# A nanobody against rhamnose mutarotase

The surface this nanobody is modelled to cover is a helical patch, bordered by loops, on a fungal rhamnose mutarotase from sordariomyceta. It mixes charged and polar side chains with methionine and tryptophan. Every structure and outcome here is computed, and none rests on a binding measurement.

Target sequence: MWAKPSSETGSAGAAVDDSNNNAPSSPRSPAHARRDSAVRNPGRRFAQIVKLRPEHIAEYEKAHAAVWPEVLQQIRACNIQDYSIYHDKDSGILFASFKYVGYDYAGDMEKMRENPKVREWWQMTDGWQESLVPGAKSSESGSPPWWKEVKEVFYNP

Starting nanobody: QVQLQESGGGLVQAGGSLRLSCAASGSISSILYTGWYRQAPGKEREFVAGIFRFGIESYADSVKGRFTISRDNAKNTVYLQMNSLKPEDTAVYYCAVQLRPKGSLGVYSPEAFDYWGQGTQVTVSS

The predicted pose of the binder on its target:
Amino acid sequence: MWAKPSSETGSAGAAVDDSNNNAPSSPRSPAHARRDSAVRNPGRRFAQIVKLRPEHIAEYEKAHAAVWPEVLQQIRACNIQDYSIYHDKDSGILFASFKYVGYDYAGDMEKMRENPKVREWWQMTDGWQESLVPGAKSSESGSPPWWKEVKEVFYNP
Amino acid sequence: QVQLQESGGGLVQAGGSLRLSCAASGSISSILYTGWYRQAPGKEREFVAGIFRFGIESYADSVKGRFTISRDNAKNTVYLQMNSLKPEDTAVYYCAVQLRPKGSLGVYSPEAFDYWGQGTQVTVSS
């Protein structure tokens, strides 16, 4: 589980380029124009890190330039938005963030893990990464999580 | 439970080409990654190239642009096309497979591979 606190299963940071598909919501959404004052699900923000092994940078970038459609569909279906992954080559850190806008995080993450295409994706990406969580075995097992959750220390909407 | 048979090695002059084959049999549906390694006398075994079952390829810097890895799924065979061969490419070439990621090891680590072939000799004369 890429952003779940320690007890639940996670997903790999699979999405690339989808950050361009996460344009801010229109403040005048027609379906809820009358909900005048509250037009957004507040959601939960997640931030997480893992190491990218330097010999695998090219493979990682190539895969994320064309993420499999089935993986992208599952991410959307599991209520994940604004999914970005950044790489700092000097530290080797992959930094991911996303917003979860669903209501059953544990259930959505289980659906992610049940998808065979997501599991195949994780088998590939796990091999390029080194987890920062002691005892982590894989994105699929998720206990402990493969991506290390990091604390949000400042947010300005 | 996976058997690997390399073929295609031999003697070739510098600048020439060879194509190595790695035929897999047994429980092959579980293979995640197939790699080629080489070992020259007195040297450590080094990664050459590899391919995930979904087609993403990797190459050592020393062979990029000269070697191409590919897969024929109908024959369960992975190929290494070696062009512009140099005497430094002389080695025993080994095929190996991984069934799953090894979280503490990189994909290129020899310890990450579950099954190995017996090797095929490539000799590049100057």
């Amino acid at each position: 589980m890429w952003a779940k606190p320690s007890s639940e299963t996670g997903s790999a940071g699979a999405a690339v380029d989808d950050s361009n598909n996460n344009a801010p919501s229109s403040p005048r959404s027609p379906a809820h124009a009358r909900r005048d004052s509250a037009v957004r699900n507040p959601g939960r923000r997640f931030a997480q890190i893992v190491k990218l092994r330097p010999e695998h940078i090219a493979e990682y970038e190539k895969a994320h330039a064309a993420v499999w459609p089935e993986v992208l569909q599952q991410i959307r279906a599991c209520n994940i938005q604004d999914y970005s992954i950044y790489h700092d080559k000097d530290s080797g850190i992959l930094f991911a963030s996303f917003k979860y806008v669903g209501y059953d995080y544990a259930g959505d993450m289980e659906k992610m893990r049940e998808n065979p295409k997501v599991r195949e994706w994780w088998q590939m990406t796990d091999g390029w990464q080194e987890s920062l969580v002691p005892g982590a075995k894989s994105s699929e097992s998720g206990s402990p999580p493969w991506w290390k959750e990091v604390k949000e220390v400042f947010y300005n909407p | 439970q996976v058997q690997l048979q390399e073929s295609g090695g031999g003697l070739v002059q510098a600048g020439g080409s060879l194509r190595l084959s790695c035929a897999a049999s047994g429980s092959i549906s579980s293979i995640l990654y197939t790699g080629w390694y080489r070992q020259a006398p007195g040297k450590e075994r080094e990664f050459v190239a590899g391919i995930f079952r979904f087609g993403i390829e990797s190459y050592a810097d020393s062979v990029k642009g000269r070697f191409t890895i590919s897969r024929d799924n109908a024959k369960n065979t992975v190929y290494l096309q070696m062009n512009s061969l140099k005497p430094e490419d002389t080695a025993v070439y080994y095929c190996a497979v991984q069934l799953r990621p090894k979280g503490s090891l990189g994909v290129y680590s020899p310890e990450a591979f579950d099954y190995w072939g017996q090797g095929t000799q490539v000799t590049v004369s100057s």

Residues are numbered sequentially along each chain, not by an antibody scheme. Each round makes replacements in the nanobody's binding loops (CDRs) and is compared with the template, the best design so far.

## CDR2, CDR3 and the target helices

Round 1. The starting nanobody cannot be placed reliably on the target, so its Phe52 and Ser58 have no assigned partners. What do F52W and S58R do in CDR2?

Result: The pair is predicted to be deleterious and is dropped. The placement remains uncertain, so no contacts explain the loss.

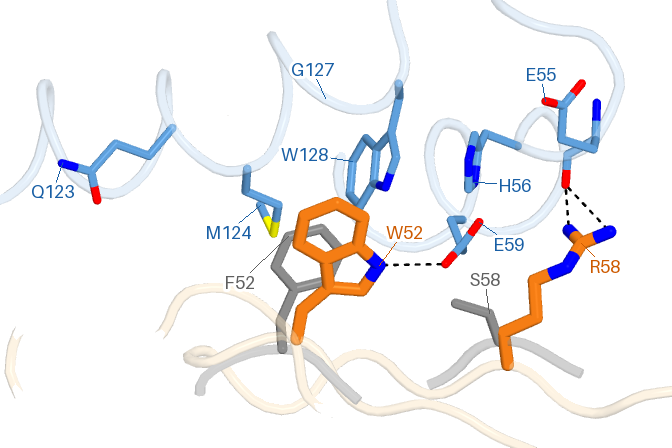
F52W and S58R, with old side chains gray, new ones orange, and target residues, including Glu59, Met124 and Trp128, blue. Throughout, dashed lines are the polar contacts of just the one model drawn; the discussion ignores those that don't recur across predictions.

Round 2. Ser104 and Tyr108 in CDR3 likewise lack known partners. What follows from S104G with Y108R?

Result: Binding is predicted to improve, and this design becomes the template. It now docks confidently: the Gly104 backbone hydrogen-bonds to target Arg53, while Arg108 rests against target His56 and forms a salt bridge with Glu59. Charge pairing and glycine's backbone freedom may both help, but their effects cannot be separated.

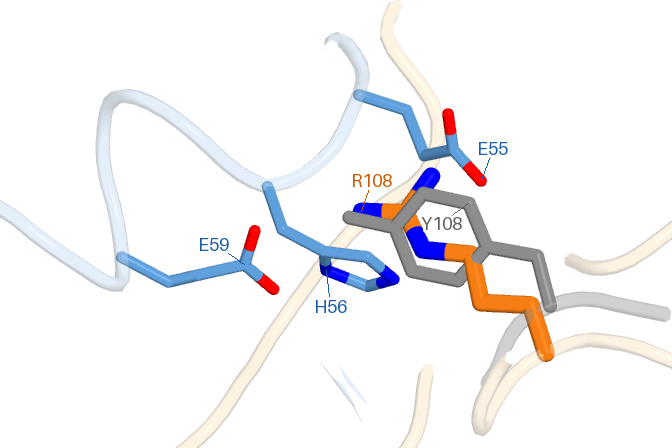
Y108R beside target Glu55, His56 and Glu59.

Round 3. Ile56 in CDR2 lies against target Met124 and Trp128. How does I56F fare?

Result: It is predicted to be strongly beneficial and is carried forward. Phe56 keeps both partners and also reaches target Glu59, Lys62 and Ala63. The broad ring probably spans the two helical stretches better than isoleucine can.

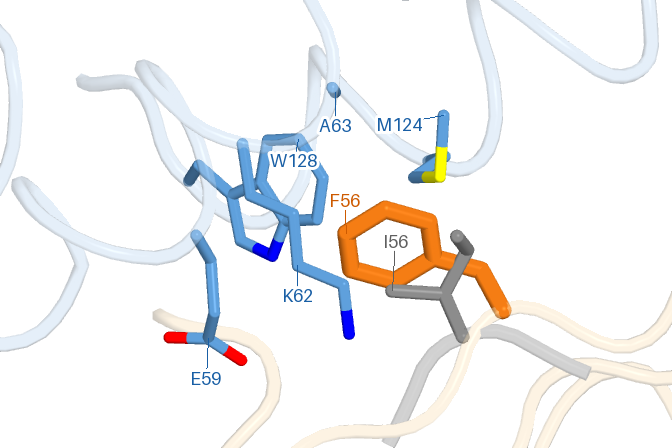
I56F with target Glu59, Lys62, Ala63, Met124 and Trp128.

## Around target Gln123 and Met124

Round 4. Leu32 in CDR1 leans on target Gln123. What happens when L32K puts a charge there?

Result: The replacement is predicted to impair binding severely, so leucine stays. Lys32 only grazes target Glu120 and Gln123, and binder Phe54 loses its contact with target Met124. Lysine seems to give up close packing without earning a salt bridge.

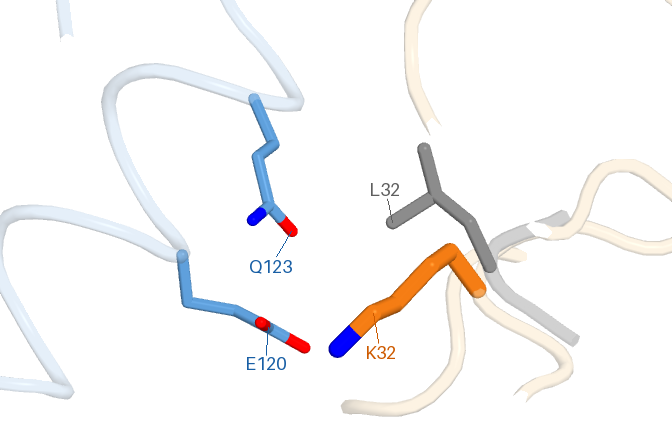
L32K near target Glu120 and Gln123.

Round 5. Phe52 in CDR2 contacts target Met124. What does F52L, nonpolar but without a ring, change?

Result: A strongly deleterious effect is predicted, and Phe52 is retained. Leu52 touches target Met124 and Trp128, so the contacts alone do not explain the drop. The ring's shape may matter, perhaps in supporting the loop.

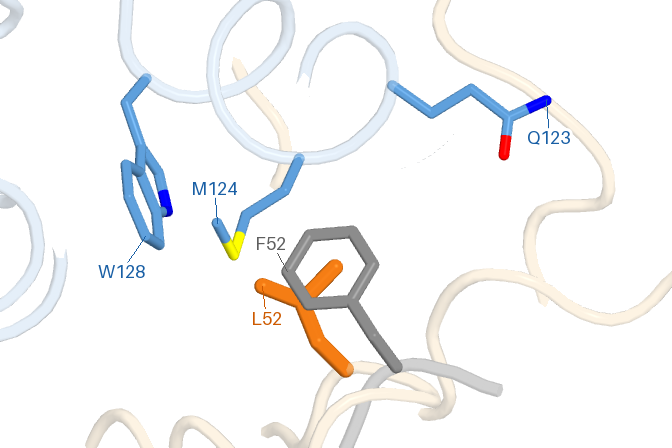
F52L with target Gln123, Met124 and Trp128.

Round 6. Binder Phe54 meets target Trp68, Glu120 and Met124, while Pro101 in CDR3 meets target Gln123. How do F54Y and P101K act together?

Result: They are predicted to impair binding greatly and are discarded. Tyr54 keeps target Trp68 and Glu120 but loses Met124, and Lys101 touches target Gly127 instead of Gln123. Either the added hydroxyl or the loss of proline's rigidity could be responsible.

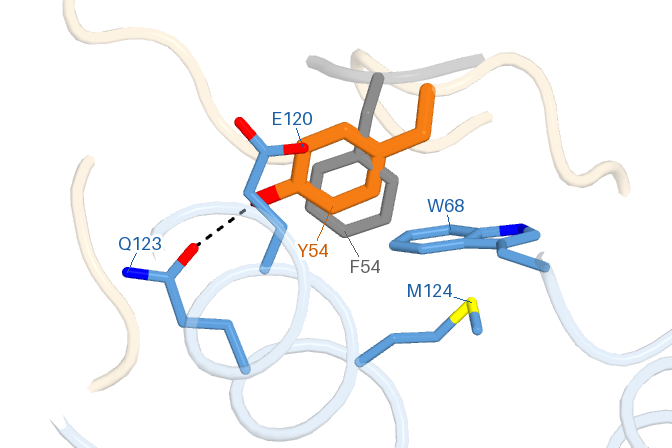
F54Y among target Trp68, Glu120, Gln123 and Met124.

## Around target Glu59 and Gly127

Round 7. Ser58 in CDR2 sits against target Glu59 and hydrogen-bonds to it. What is the effect of S58D?

Result: It is predicted to be highly deleterious, leaving the template unchanged. Asp58 still touches target Glu59, but the hydrogen bond gives way to two neighbouring negative charges, which probably repel.

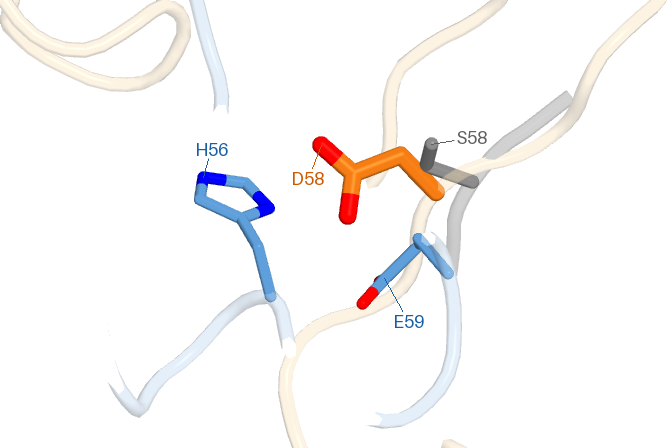
S58D beside target His56 and Glu59.

Round 8. Val107 in CDR3 touches target Gly127, and their backbones share a hydrogen bond. What comes of V107A?

Result: The replacement is predicted to be beneficial and joins the template. Ala107 makes the same contacts, so they do not account for the gain. A smaller side chain may let the backbones pair more comfortably.

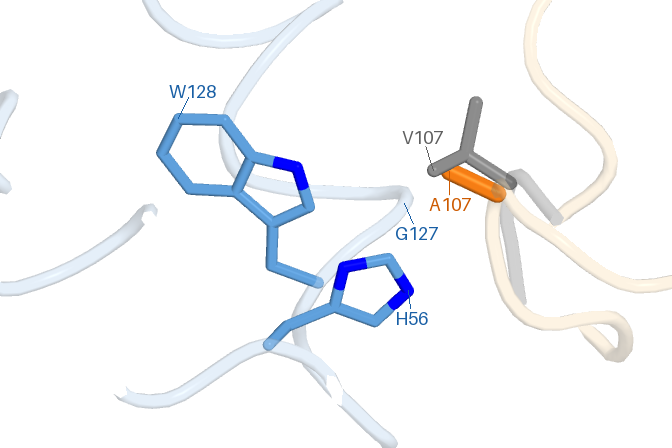
V107A with target His56, Gly127 and Trp128.

Round 9. Binder Ser58 hydrogen-bonds to target Glu59, while Leu105 in CDR3 only brushes target Arg53 and Gly127. What about S58K with L105W?

Result: Binding is predicted to be severely impaired, and neither replacement is kept. The nanobody no longer has a reliable placement. Although lysine could in principle pair with glutamate, either larger side chain may crowd the interface.

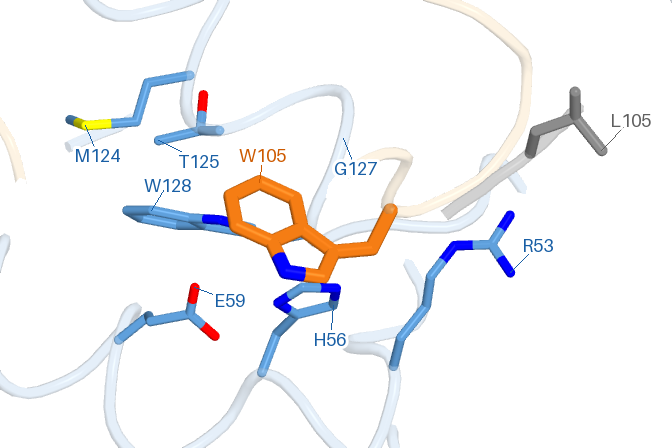
L105W, with the variant laid onto the earlier design's pose, near target Arg53, His56, Gly127 and Trp128.

## CDR2 beside target Trp68

Round 10. Binder Phe54 rests on target Trp68, Glu120 and Met124. Does the more polar ring of F54H make a difference?

Result: It is predicted to be neutral, and the template stands. His54 keeps target Trp68 and Met124, suggesting that packing against Glu120 is dispensable.

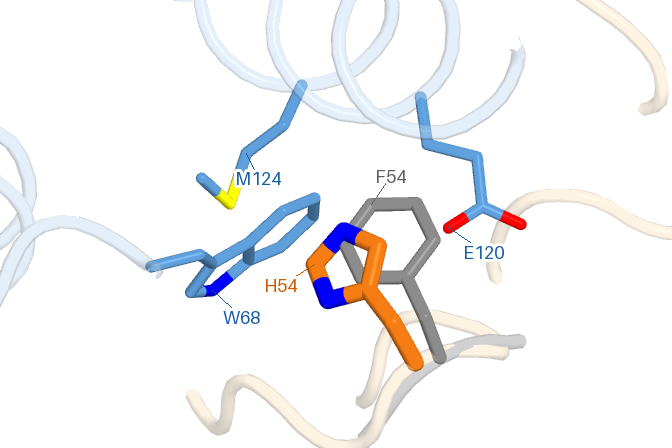
F54H with target Trp68, Glu120 and Met124.

Round 11. What if F54S removes the ring from those same partners altogether?

Result: Predicted binding is about the same, so Phe54 remains. Ser54 touches target Trp68 and makes a backbone hydrogen bond to Glu120, while binder Phe52 gains contact with target Trp128. These additions may offset the lost ring.

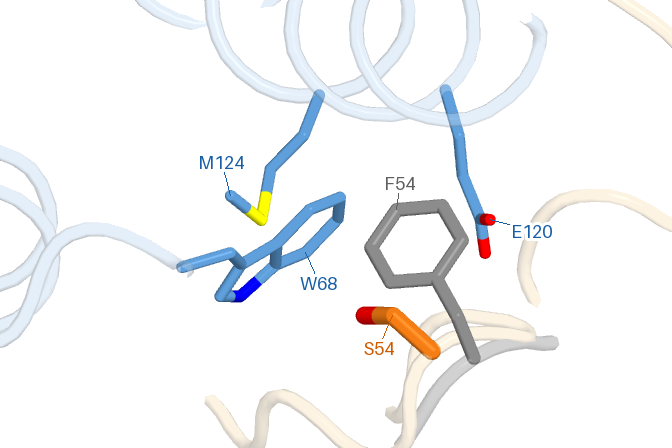
F54S with target Trp68, Glu120 and Met124.

## CDR3 and the target loops

Round 12. Binder Gly103 lies just within reach of target Lys137 and Trp146. How does G103L affect binding?

Result: It is predicted to be strongly deleterious and is not adopted. Leu103 presses against both residues, and binder Ala107 gains a backbone hydrogen bond to target His56. The added contacts do not explain the loss; a bulky side chain may strain the loop.

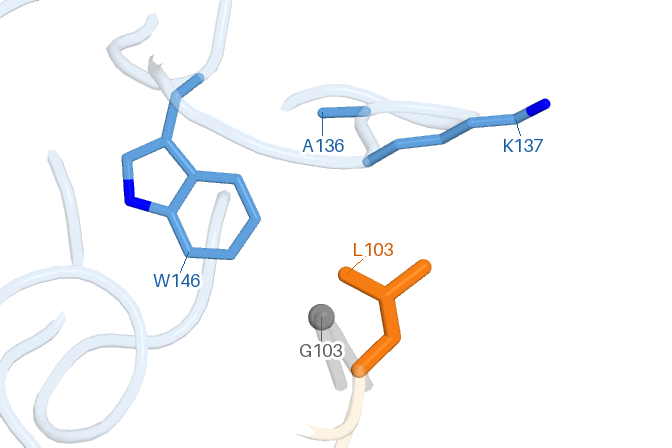
G103L near target Ala136, Lys137 and Trp146.

Round 13. Binder Gly103 skims target Lys137 and Trp146, as binder Leu105 does target Arg53 and Gly127. What do G103S and L105Y bring?

Result: Together they are predicted to be neutral, and the template is retained. Ser103 settles against target Lys137, while Tyr105 stays as loosely engaged as leucine, which may be why little changes.

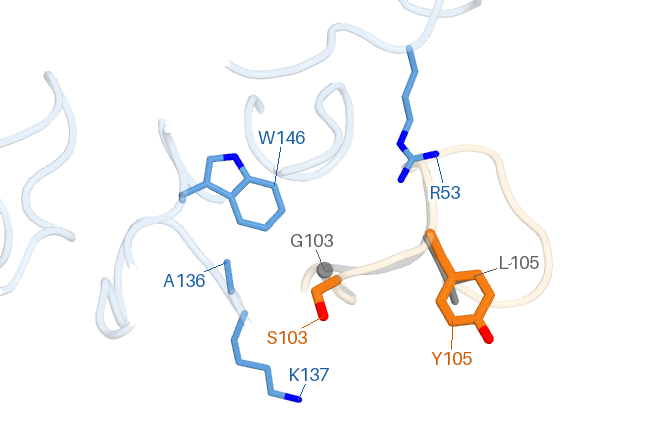
G103S and L105Y with target Arg53, Ala136, Lys137 and Trp146.

Round 14. What does G103S do alone, at the glycine bordering target Lys137 and Trp146?

Result: This too is predicted to be neutral, and glycine stays. Ser103 contacts target Lys137 and hydrogen-bonds to the backbone of target Ala136. The position apparently accepts a small side chain, though an exposed hydrogen bond may merely replace one with water.

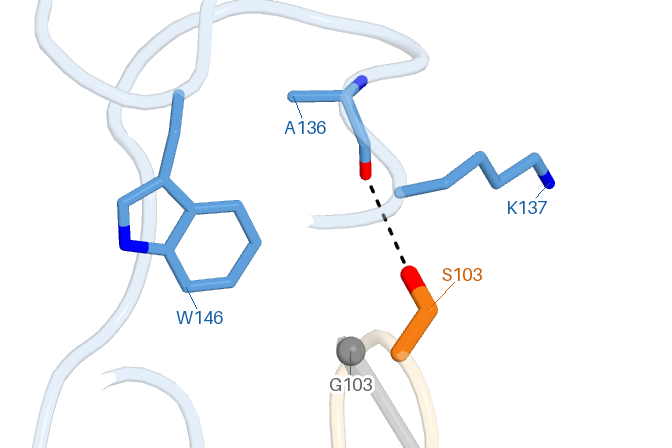
G103S near target Ala136, Lys137 and Trp146.

## Along target Glu120 and Gln123

Round 15. Binder Phe54 lies against target Trp68, Glu120 and Met124. How does the larger ring of F54W compare?

Result: No appreciable change in binding is predicted, and Phe54 is kept. Trp54 has the same partners. Tolerance of histidine, serine and tryptophan here casts suspicion on P101K in round 6, although neither replacement in that round is tested alone.

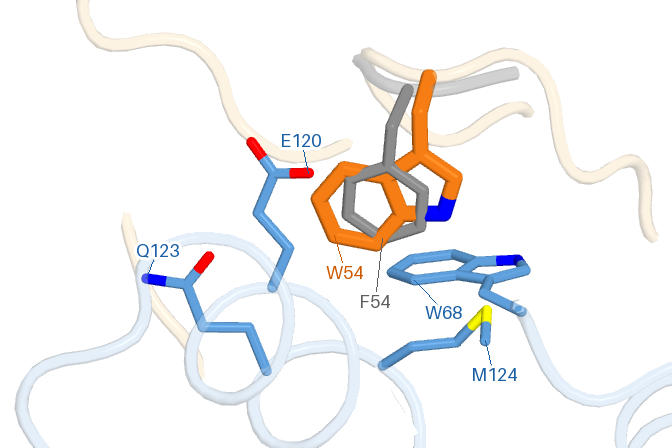
F54W among target Trp68, Glu120, Gln123 and Met124.

Round 16. Binder Leu32 adjoins target Gln123. What does L32H do?

Result: It is predicted to impair binding and is set aside. His32 still meets target Gln123, so no lost contact explains this. Taken with L32K, it suggests a preference for a nonpolar side chain.

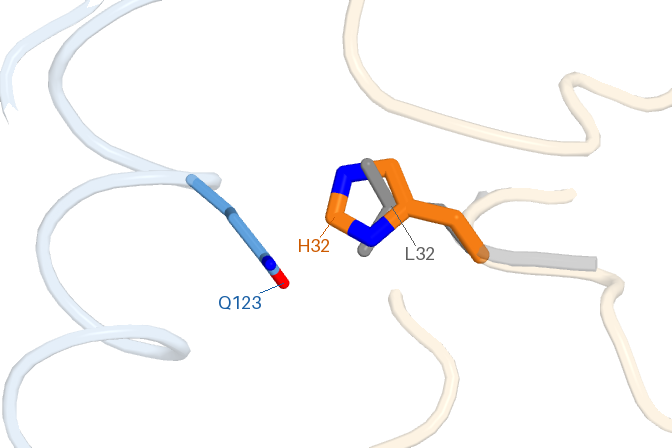
L32H beside target Gln123.

## The whole interface

The best design carries I56F, S104G, V107A and Y108R. It has a confidently modelled interface and is predicted to bind far better than the start.

Final sequence: QVQLQESGGGLVQAGGSLRLSCAASGSISSILYTGWYRQAPGKEREFVAGIFRFGFESYADSVKGRFTISRDNAKNTVYLQMNSLKPEDTAVYYCAVQLRPKGGLGARSPEAFDYWGQGTQVTVSS

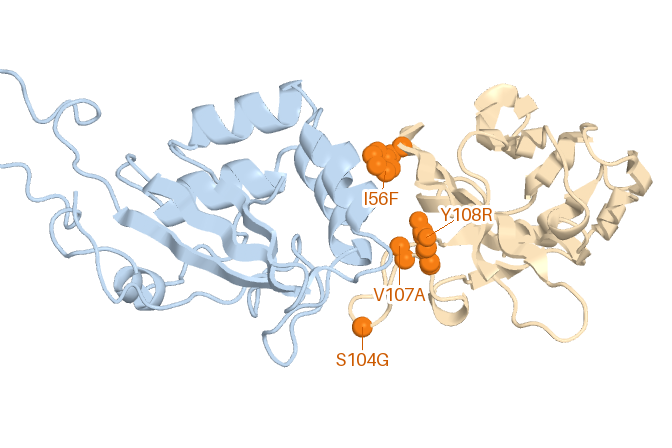
The final complex, with the target pale blue, the binder pale orange and side chains that differ from the start as orange spheres.

The predictions favor an aromatic core in CDR2, with Phe52 on target Met124 and Phe56 reaching from target Met124 and Trp128 to Glu59, Lys62 and Ala63. They favor meeting target Glu59 with a hydrogen bond from binder Ser58 and a salt bridge from binder Arg108, whose benefit is seen only together with Gly104. A small Ala107 suits the backbone pairing with target Gly127. Around target Gln123, the favored design keeps nonpolar Leu32 and Pro101, plus a hydrogen bond from the binder's own Arg53.

Binder position 54 tolerates varied side chains without a predicted gain. The predictions argue against a negative charge at binder position 58, leucine at 52, lysine or histidine at 32 and bulk at 103, and against the pairs F54Y with P101K and S58K with L105W.